The target is the substrate-binding protein of a molybdate transport system from Ilumatobacter.

Target sequence: MVLPLVACGGPTDDDVVVFAASSLTDAFDDIADAYTSSTGESVVISAAGSSDLAAQIDEGAPADVFASADVATMDRIDGVDGAARIFATNRAEIVVEPGNPHGIVTLGDLADPELLVVVCAEQVPCGAYTTEVLDRAGIDLTPVSFESNVRAVLTKVELGEADAGVVYATDIAAAAERVDGVAIADEFNVEAEYPIVALGESGEAFVDFVVGDEAQRILREHGFGAP

Starting minibinder sequence: RIVTIEDLLDDPEALARFRELRRLVREARRRAREDGGADALDVLVELAAENGFGPEDSRERIREFIDLDIDDEFREALRAAAAR

Computed backbone of the complex, before any changes:
């Protein structure tokens, strides 16, 4: 006897699980929606610092896709040698309160001991990039805290807990009504490269979608650079 | 009603009040240090009154934020000010 109500088959957990660097949060929400509209497949984005996501993958978290904010963190993932593709780029930028009340105009201004400056921790891609930018500029900072992901830095400036921080240009664009940006001179800046990889067959179509024309258009709309 | 940080970030008027209060706490502490150990809470209450956080409104506006997921130091400053 065939039951006419296949009780909705219990929960169908065919979700594509995507571990994405926190800077990708807004773009990947839109990409996931476009992917679902195109394929009918459901996507779940888990956003955090790339180093934390890599550690979770090493511990056996069931992710289908990993998108990192740098290559060094992607290189920590076993079994994906040579499979990762660069799908986007970004730049560092100083984030400040709306209206820039402290008058911050250069990286060197962040060294003022009266400023509450936050940056990412060095093991996080944004922290590694920040260290590189500061080294190129010959600037020492004494940040008041070190965050585990770039959006945590952004939030502390949005809330006035910090006077300034270093994030990506796309983070500032995502919060344009709540913060302002101060450009970092090109000679000190970095090109942050974003690799993506499928961690199994279930992620392959999503990775192909991210490098395709529609997702690349979405990434450009969020301010990411071309790979 | 503001119950999460996300609610706060999505409400420009609440965010502006939150930032102003954080600035006042910081300024009160700075003035108290410069004035030879003046009580930072007394300075904060005076600054709050001067900046549109009147006695009745001060407590209501301060209580709006104390249960958010904010740093402990700021939360404790807000709780102390609300108790006065």
């Amino acid at each position: 006897m065939v039951l006419p109500l296949v009780a909705c088959g219990g929960p169908t957990d065919d979700d594509v699980v995507v571990f994405a660097a926190s800077s990708l949060t807004d773009a990947f929400d839109d990409i996931a929606d476009a992917y679902t509209s195109s394929t009918g497949e459901s996507v779940v984005i888990s956003a955090a610092g790339s180093s934390d996501l890599a550690a979770q993958i090493d511990e056996g978290a069931p992710a289908d896709v990993f998108a990192s904010a740098d290559v060094a963190t992607m290189d920590r993932i076993d079994g994906v040698d040579g499979a990762a593709r660069i799908f986007a780029t970004n730049r560092a930028e100083i984030v400040v309160e709306p209206g820039n009340p402290h008058g911050i105009v250069t990286l060197g201004d962040l060294a003022d001991p009266e400023l509450l400056v936050v940056v990412c921790a060095e093991q996080v891609p944004c922290g590694a990039y920040t260290t590189e930018v500061l080294d190129r500029a010959g600037i020492d900072l004494t940040p008041v805290s070190f965050e585990s992901n770039v959006r945590a830095v952004l939030t502390k400036v949005e809330l006035g807990e910090a006077d300034a921080g270093v994030v990506y240009a796309t983070d500032i664009a995502a919060a344009a009504e709540r913060v302002d940006g101060v450009a970092i001179a090109d000679e000190f800046n970095v090109e942050a490269e974003y690799p993506i990889v499928a961690l199994g067959e279930s992620g392959e179509a999503f990775v192909d979608f991210v490098v395709g024309d529609e997702a690349q258009r979405i990434l450009r709309e969020h301010g990411f650079g071309a790979p | 009603r503001i119950v999460t940080i996300e609610d706060l970030l999505d409400d420009p008027e609440a965010l502006a009040r939150f930032r102003e209060l954080r600035r006042l706490v910081r300024e009160a502490r700075r003035r108290a240090r410069e004035d030879g150990g003046a009580d930072a809470l007394d300075v904060l209450v005076e600054l709050a009154a001067e900046n549109g956080f009147g006695p009745e409104d001060s407590r209501e506006r301060i209580r709006e934020f104390i249960d958010l997921d904010i740093d402990d130091e700021f939360r404790e400053a807000l709780r102390a000010a609300a108790a006065r």

Every structure here is predicted, and every verdict on binding is computed from those structures rather than measured.

What happens when the starting binder, which serves as the baseline, receives I5→R + L9→Q in helix 1 together with L15→F in helix 2?

The modelled interface deteriorates sharply. In the baseline, binder I5 rests against target L159, L9 against target E158 and R178, and L15 against target R178. The mutant has no reliable placement. Making two hydrophobic side chains polar while enlarging a third plausibly spoils this packing, though the effects cannot be separated.

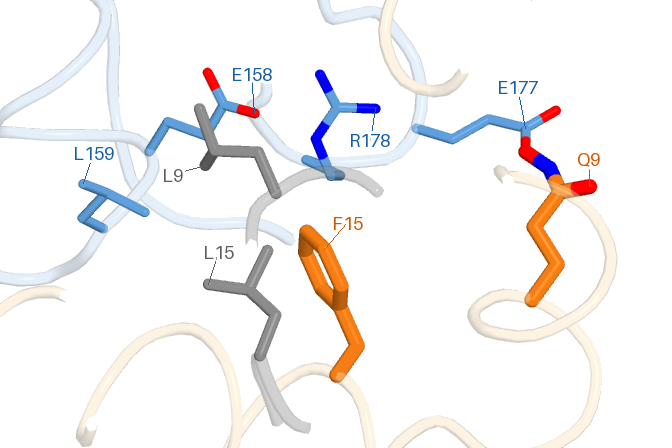
L15→F and L9→Q near target E158, L159 and R178, with old side chains gray, new ones orange and target residues blue. Throughout, dashed lines are the polar contacts of just the one model drawn; some don't hold up in repeat predictions, and the text doesn't count them.

How does the binder fare with I5→L + R19→Q?

This pair is predicted to impair binding severely. Binder R19, in helix 2, lies against target P98 and hydrogen-bonds to the backbone of target E158 and R178. Glutamine is shorter and neutral, so it may fail to reproduce those bonds. With no dependable pose for the mutant, altered packing between binder position 5 and target L159 remains another possible cause.

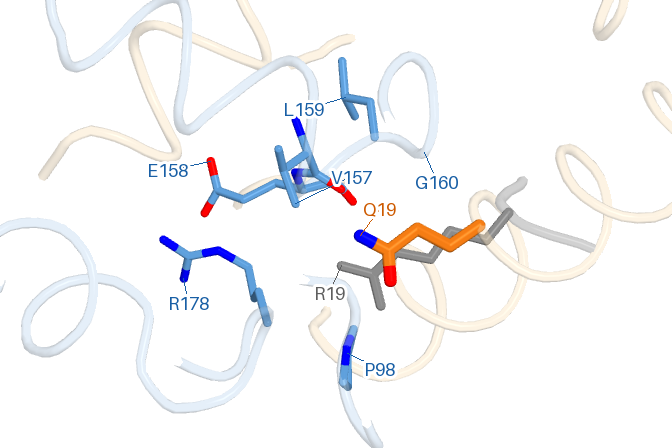
R19→Q beside target P98, E158 and R178.

What does L9→V do on its own?

It is predicted to diminish binding. The shorter valine loses leucine's contacts with target E158 and R178, and the binder shifts. Binder I5, L8 and F18 all leave target L159, while L15 reaches it, R19 meets target G160, and R75 forms a salt bridge with target E161. Leucine's reach apparently helps keep the neighboring hydrophobic residues seated.

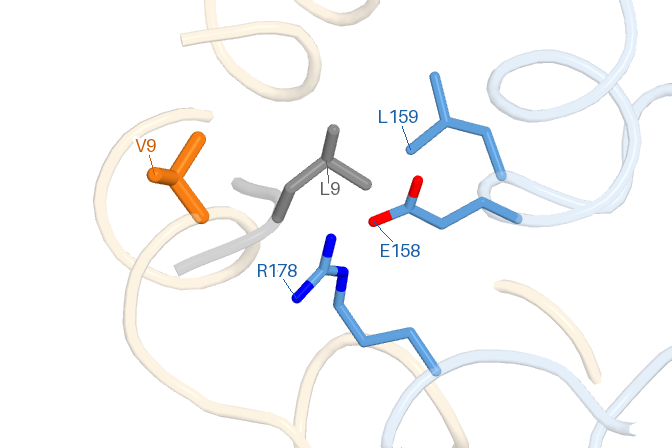
L9→V beside target E158, L159 and R178.

What follows from L15→M + R30→M + D71→L, spanning helix 2 and a loop?

Predicted binding falls steeply, and no trustworthy complex emerges. In the baseline, binder L15 touches target R178, R30 has no consistent partner, and D71 sits against target E161 despite their shared negative charge. Leucine would remove that repulsion, but any benefit seems to be outweighed within this combination.

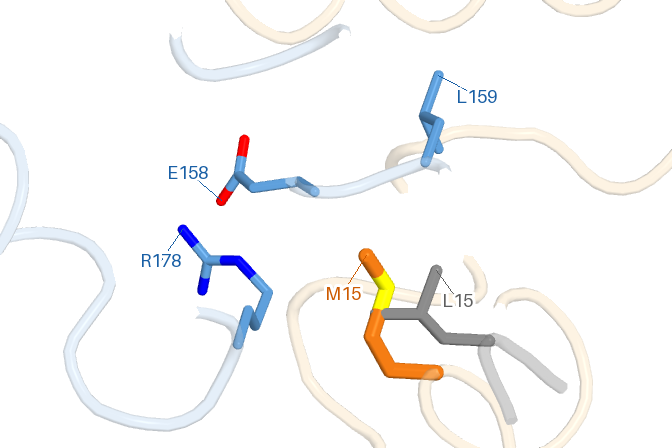
L15→M near target E158, L159 and R178.

How does helix 2 respond to R19→M + R22→W + R30→K?

The combination is predicted to be very harmful, leaving the binder's position uncertain. Baseline R22 hydrogen-bonds to the backbone of target L159 and lies along target G160 and E161, where tryptophan would present a very different shape. Methionine, meanwhile, cannot donate the hydrogen bonds that binder R19 gives to the target backbone. Either replacement could account for the loss.

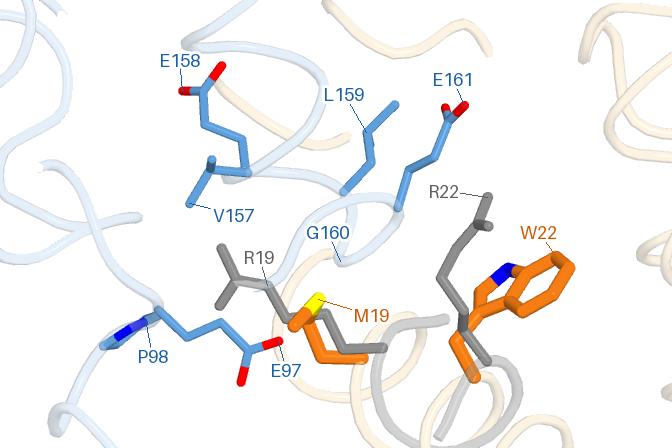
R19→M and R22→W near target P98, E158, L159 and E161.

Does D72→E, in helix 5, make a difference?

Yes, the modelled interface deteriorates. The replacement keeps the negative charge and lengthens the side chain by one carbon. Neither residue touches the target consistently, so the contacts do not explain the result.

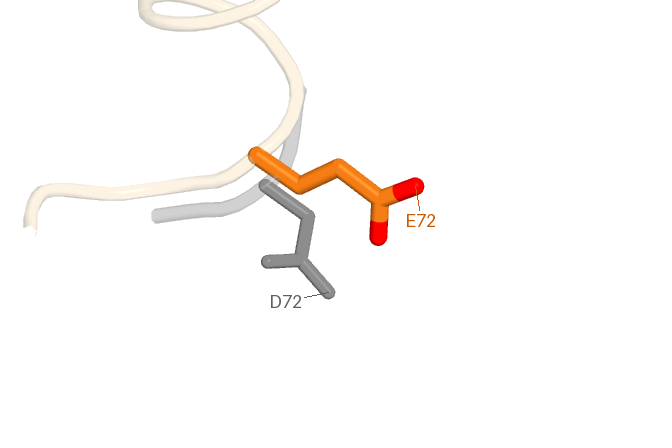
D72→E, with no target residue close enough to be drawn.

What is the effect of R22→L alone?

It is predicted to diminish binding greatly, and the mutant cannot be placed with confidence. Leucine's side chain cannot hydrogen-bond to the backbone of target L159, and it may fit poorly along target G160 and E161. Binder position 22 clearly matters in this background, but the comparison does not distinguish a lost bond from an unsuitable shape.

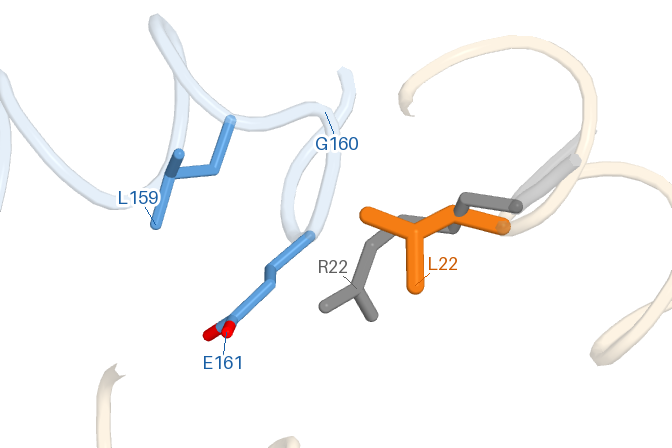
R22→L beside target L159, G160 and E161.

How do the aromatic replacements L8→F + L15→F + R19→Y turn out?

The modelled interface deteriorates badly, with no settled pose. In the baseline, binder L8 meets target L159, L15 meets target R178, and R19 bonds to the target backbone. Rigid rings may crowd these sites, and tyrosine lacks arginine's charge and multiple hydrogen-bond donors, but no single replacement can be blamed.

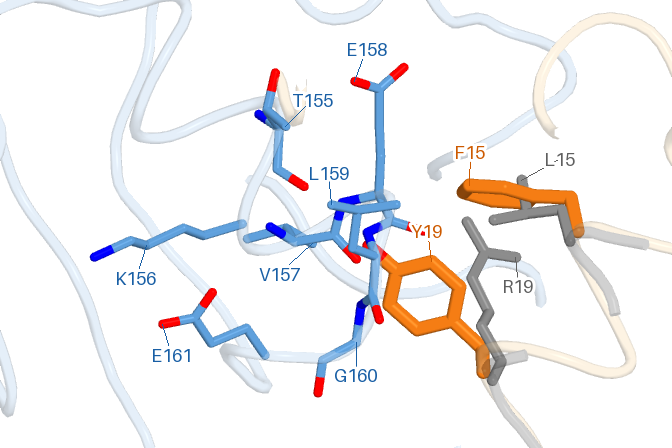
R19→Y and L15→F near target V157, E158, L159 and G160.

What comes of V3→F, in the loop at the binder's N-terminus?

The modelled interface improves, and this mutant becomes the baseline. Neither valine nor phenylalanine holds a contact with the target, so the effect is presumably indirect. Binder R19 gains a salt bridge with target E97 and packing against target E97 and L159. In exchange, binder I5 and L8 leave target L159, and L9 leaves target E158.

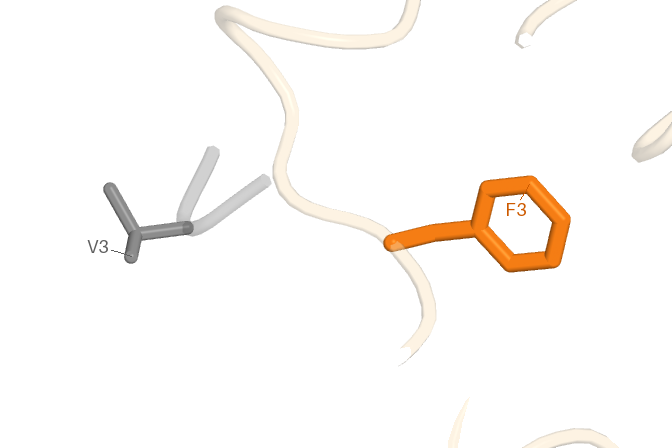
V3→F, with no target residue close enough to be drawn.

What happens with R22→I + P55→Q, in helix 2 and a loop?

The pair is predicted to boost binding, and both replacements join the baseline. Binder I22 only grazes target L159, G160 and E161, giving up arginine's hydrogen bond, while position 55 has no regular partner before or after. The binder shifts so that L8 returns to target L159 and L9 lies against target E158 and R178. Binder R19 and R23 lose their salt bridges with target E97.

The hydrogen bond at position 22 is thus dispensable here, and renewed helix 1 packing may compensate. The contrast with R22→L could reflect isoleucine's branching, or the presence of binder F3 or Q55.

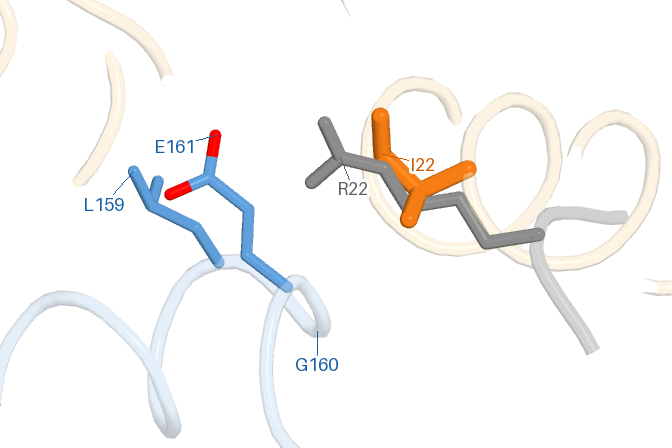
R22→I beside target L159, G160 and E161.

How does this baseline take R19→V + D71→K?

Together they are predicted to be highly harmful, and the binder finds no convincing placement. Valine is probably too short to reach target P98, and its side chain cannot bond to the backbone of target E158. Binder D71 now forms a salt bridge with target K156 as well as touching target E161. Lysine there might attract E161 but would be expected to repel K156.

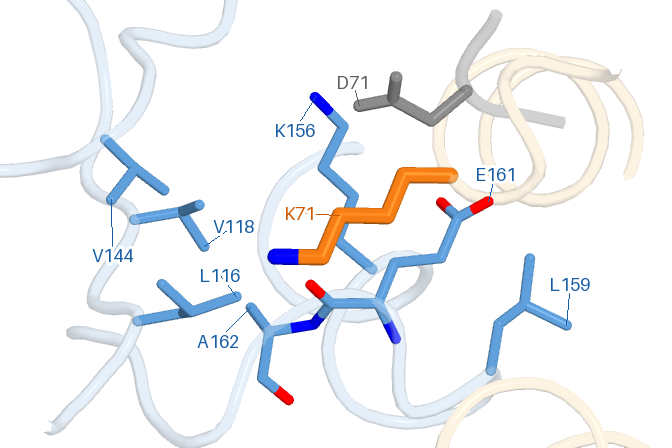
D71→K near target K156, L159 and E161.

What does L8→I + L9→F do in helix 1?

It is predicted to impair binding strongly, leaving the pose unresolved. The baseline leucines cover target L159, E158 and R178. Both new residues are also hydrophobic, so shape is a likelier cause than polarity: isoleucine branches closer to the backbone, and phenylalanine is larger and flatter.

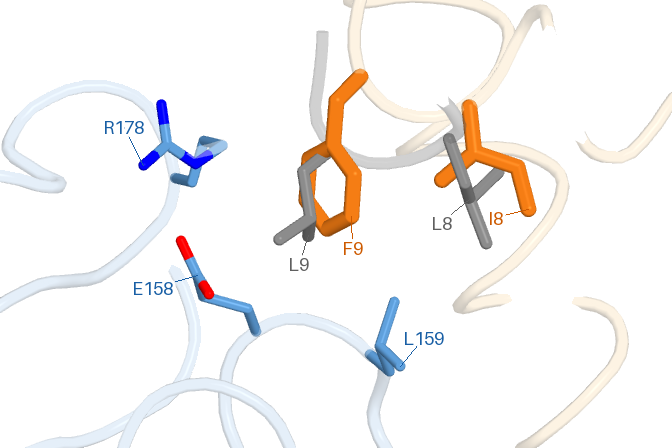
L9→F and L8→I beside target E158, L159 and R178.

What results from F3→V + D71→S + A82→L, which includes a return to the original residue at position 3?

The combination is predicted to be helpful and becomes the baseline. Binder S71 keeps the backbone hydrogen bond to target E161 and adds one from its side chain, while losing aspartate's packing there and its salt bridge with target K156. A neutral hydroxyl plausibly suits a neighboring glutamate better than another negative charge does. Binder positions 3 and 82, the latter in helix 5, make no lasting target contact, though they may contribute indirectly.

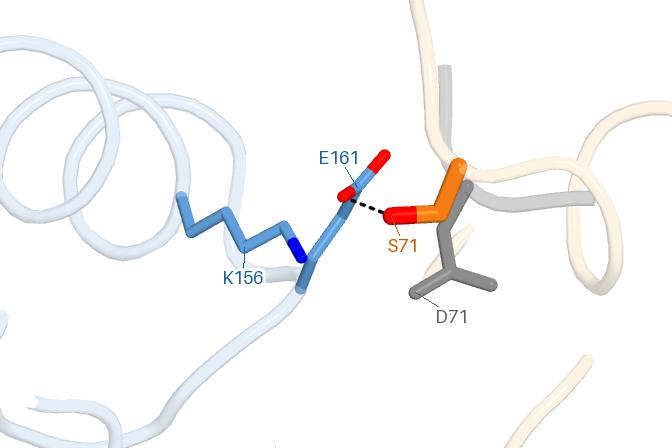
D71→S beside target K156 and E161.

How does the binder respond to L9→Q + I22→E?

The modelled interface deteriorates drastically, and no reliable complex forms. Glutamine puts a polar amide where binder L9 rests on target E158 and R178. Glutamate at binder position 22 would bring a negative charge near target E161. Poorer packing, repulsion or both could be responsible.

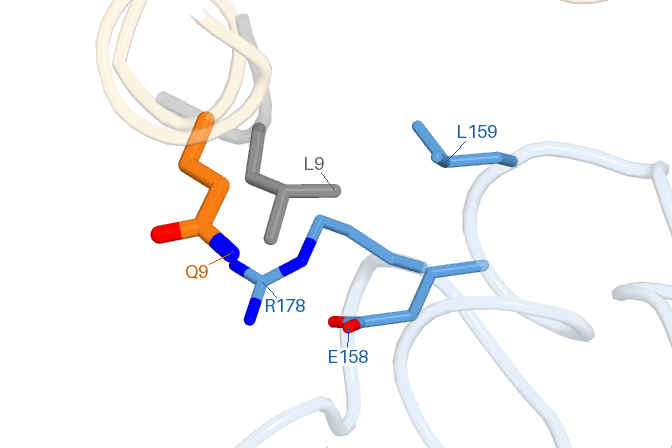
L9→Q beside target E158, L159 and R178.

What about D10→Y + I22→T + I70→H, in helix 1, helix 2 and a loop?

These replacements are predicted to diminish binding sharply. Binder D10 has no consistent partner, and I22 and I70 only brush the target around L159 and E161. Such light contacts explain little, and the mutant's pose is uncertain. The two isoleucines may help to shape the binder's surface in a way that more polar residues do not.

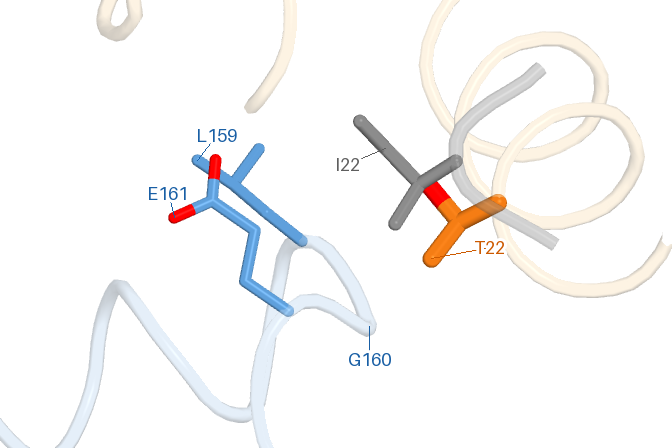
I22→T beside target L159, G160 and E161.

What does R26→S, in helix 2, do by itself?

It is predicted to be very harmful. Binder R26 lies against target L116, hydrogen-bonds to the backbone of target G160 and forms a salt bridge with target D163. Serine has neither the length nor the charge to take over these roles, which probably explains why the mutant lacks a dependable pose.

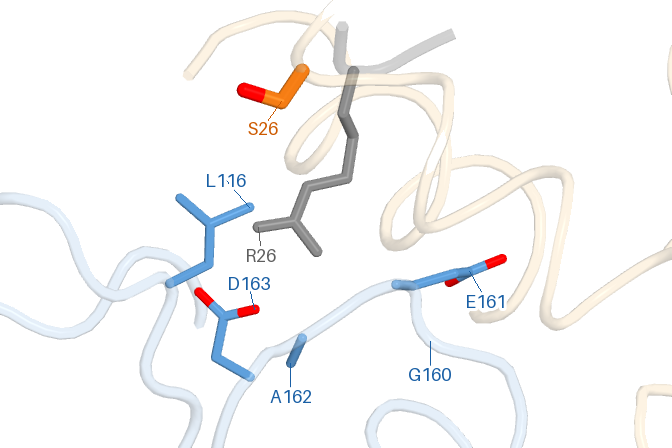
R26→S near target L116, G160 and D163.

What follows from F18→Y + R26→M, both in helix 2?

The modelled interface deteriorates greatly, and the binder adopts a different pose. Binder F18 rests on target L159, whereas Y18 touches and hydrogen-bonds to target E161. Binder M26 meets target V144 and E161 instead of L116, G160 and D163. These new contacts apparently fail to make up for the old ones, consistent with a need for arginine's polar tip, although tyrosine may share the blame.

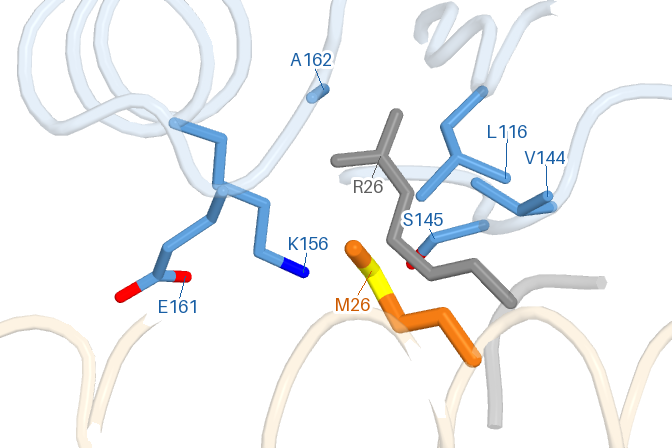
R26→M near target L116, V144 and E161.

How does L9→F + F18→L + I70→V compare with the baseline?

It is predicted to impair binding severely, with no credible placement. The mutant enlarges the side chain facing target E158 and R178 while shrinking two near target L159. All three stay hydrophobic, again suggesting that shape matters, though their separate effects are unknown.

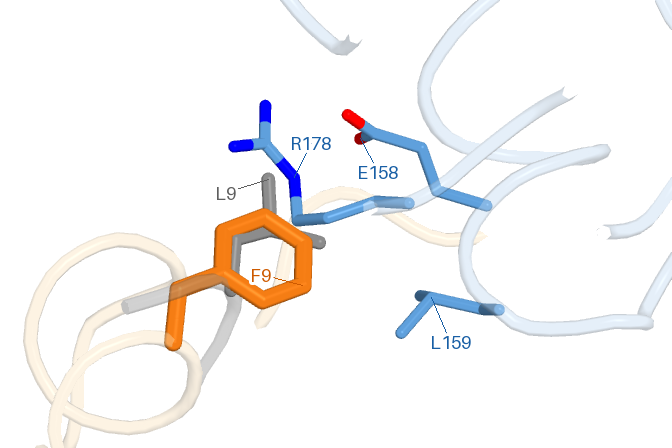
L9→F beside target E158, L159 and R178.

The best design overall carries R22→I + P55→Q + D71→S + A82→L relative to the start. It is predicted to bind far better than the starting binder, and its interface is modelled with confidence.

Final minibinder sequence: RIVTIEDLLDDPEALARFRELIRLVREARRRAREDGGADALDVLVELAAENGFGQEDSRERIREFIDLDISDEFREALRAALAR

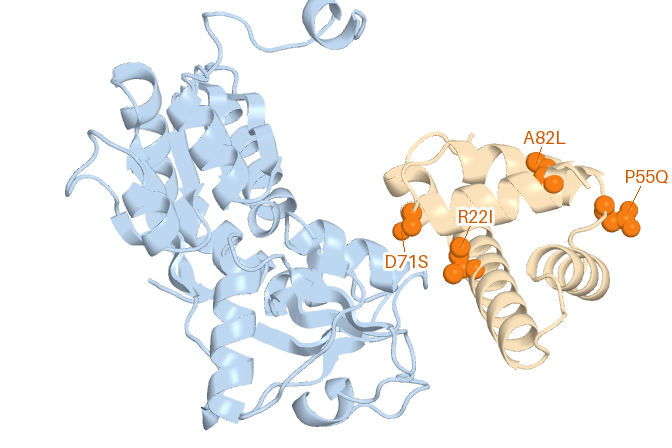
The final complex, with the target pale blue, the binder pale orange and side chains that differ from the start as orange spheres.

The predictions favor a binder that surrounds target L159 and its neighbors with closely fitting hydrophobic side chains. Binder L8 and F18 rest on target L159, L9 on target E158 and R178, and L15 on target R178. Two binder arginines supply polar anchors: R19 bonds to the backbone of target E158 while touching P98 and L159, and R26 engages target L116, G160 and D163. Single replacements support L9 and R26 directly, whereas the evidence for the others comes from combinations.

Beside target E161, the favored design offers a small neutral hydrogen-bond donor, binder S71, with packing from binder F74. Binder position 22 accepts isoleucine in this background, although leucine fares poorly in the starting one. The predictions argue against shortening binder L9 or removing the arginine at 19 or 26. More tentatively, they disfavor new aromatic or polar residues among the interface leucines, and negative charge close to target E161.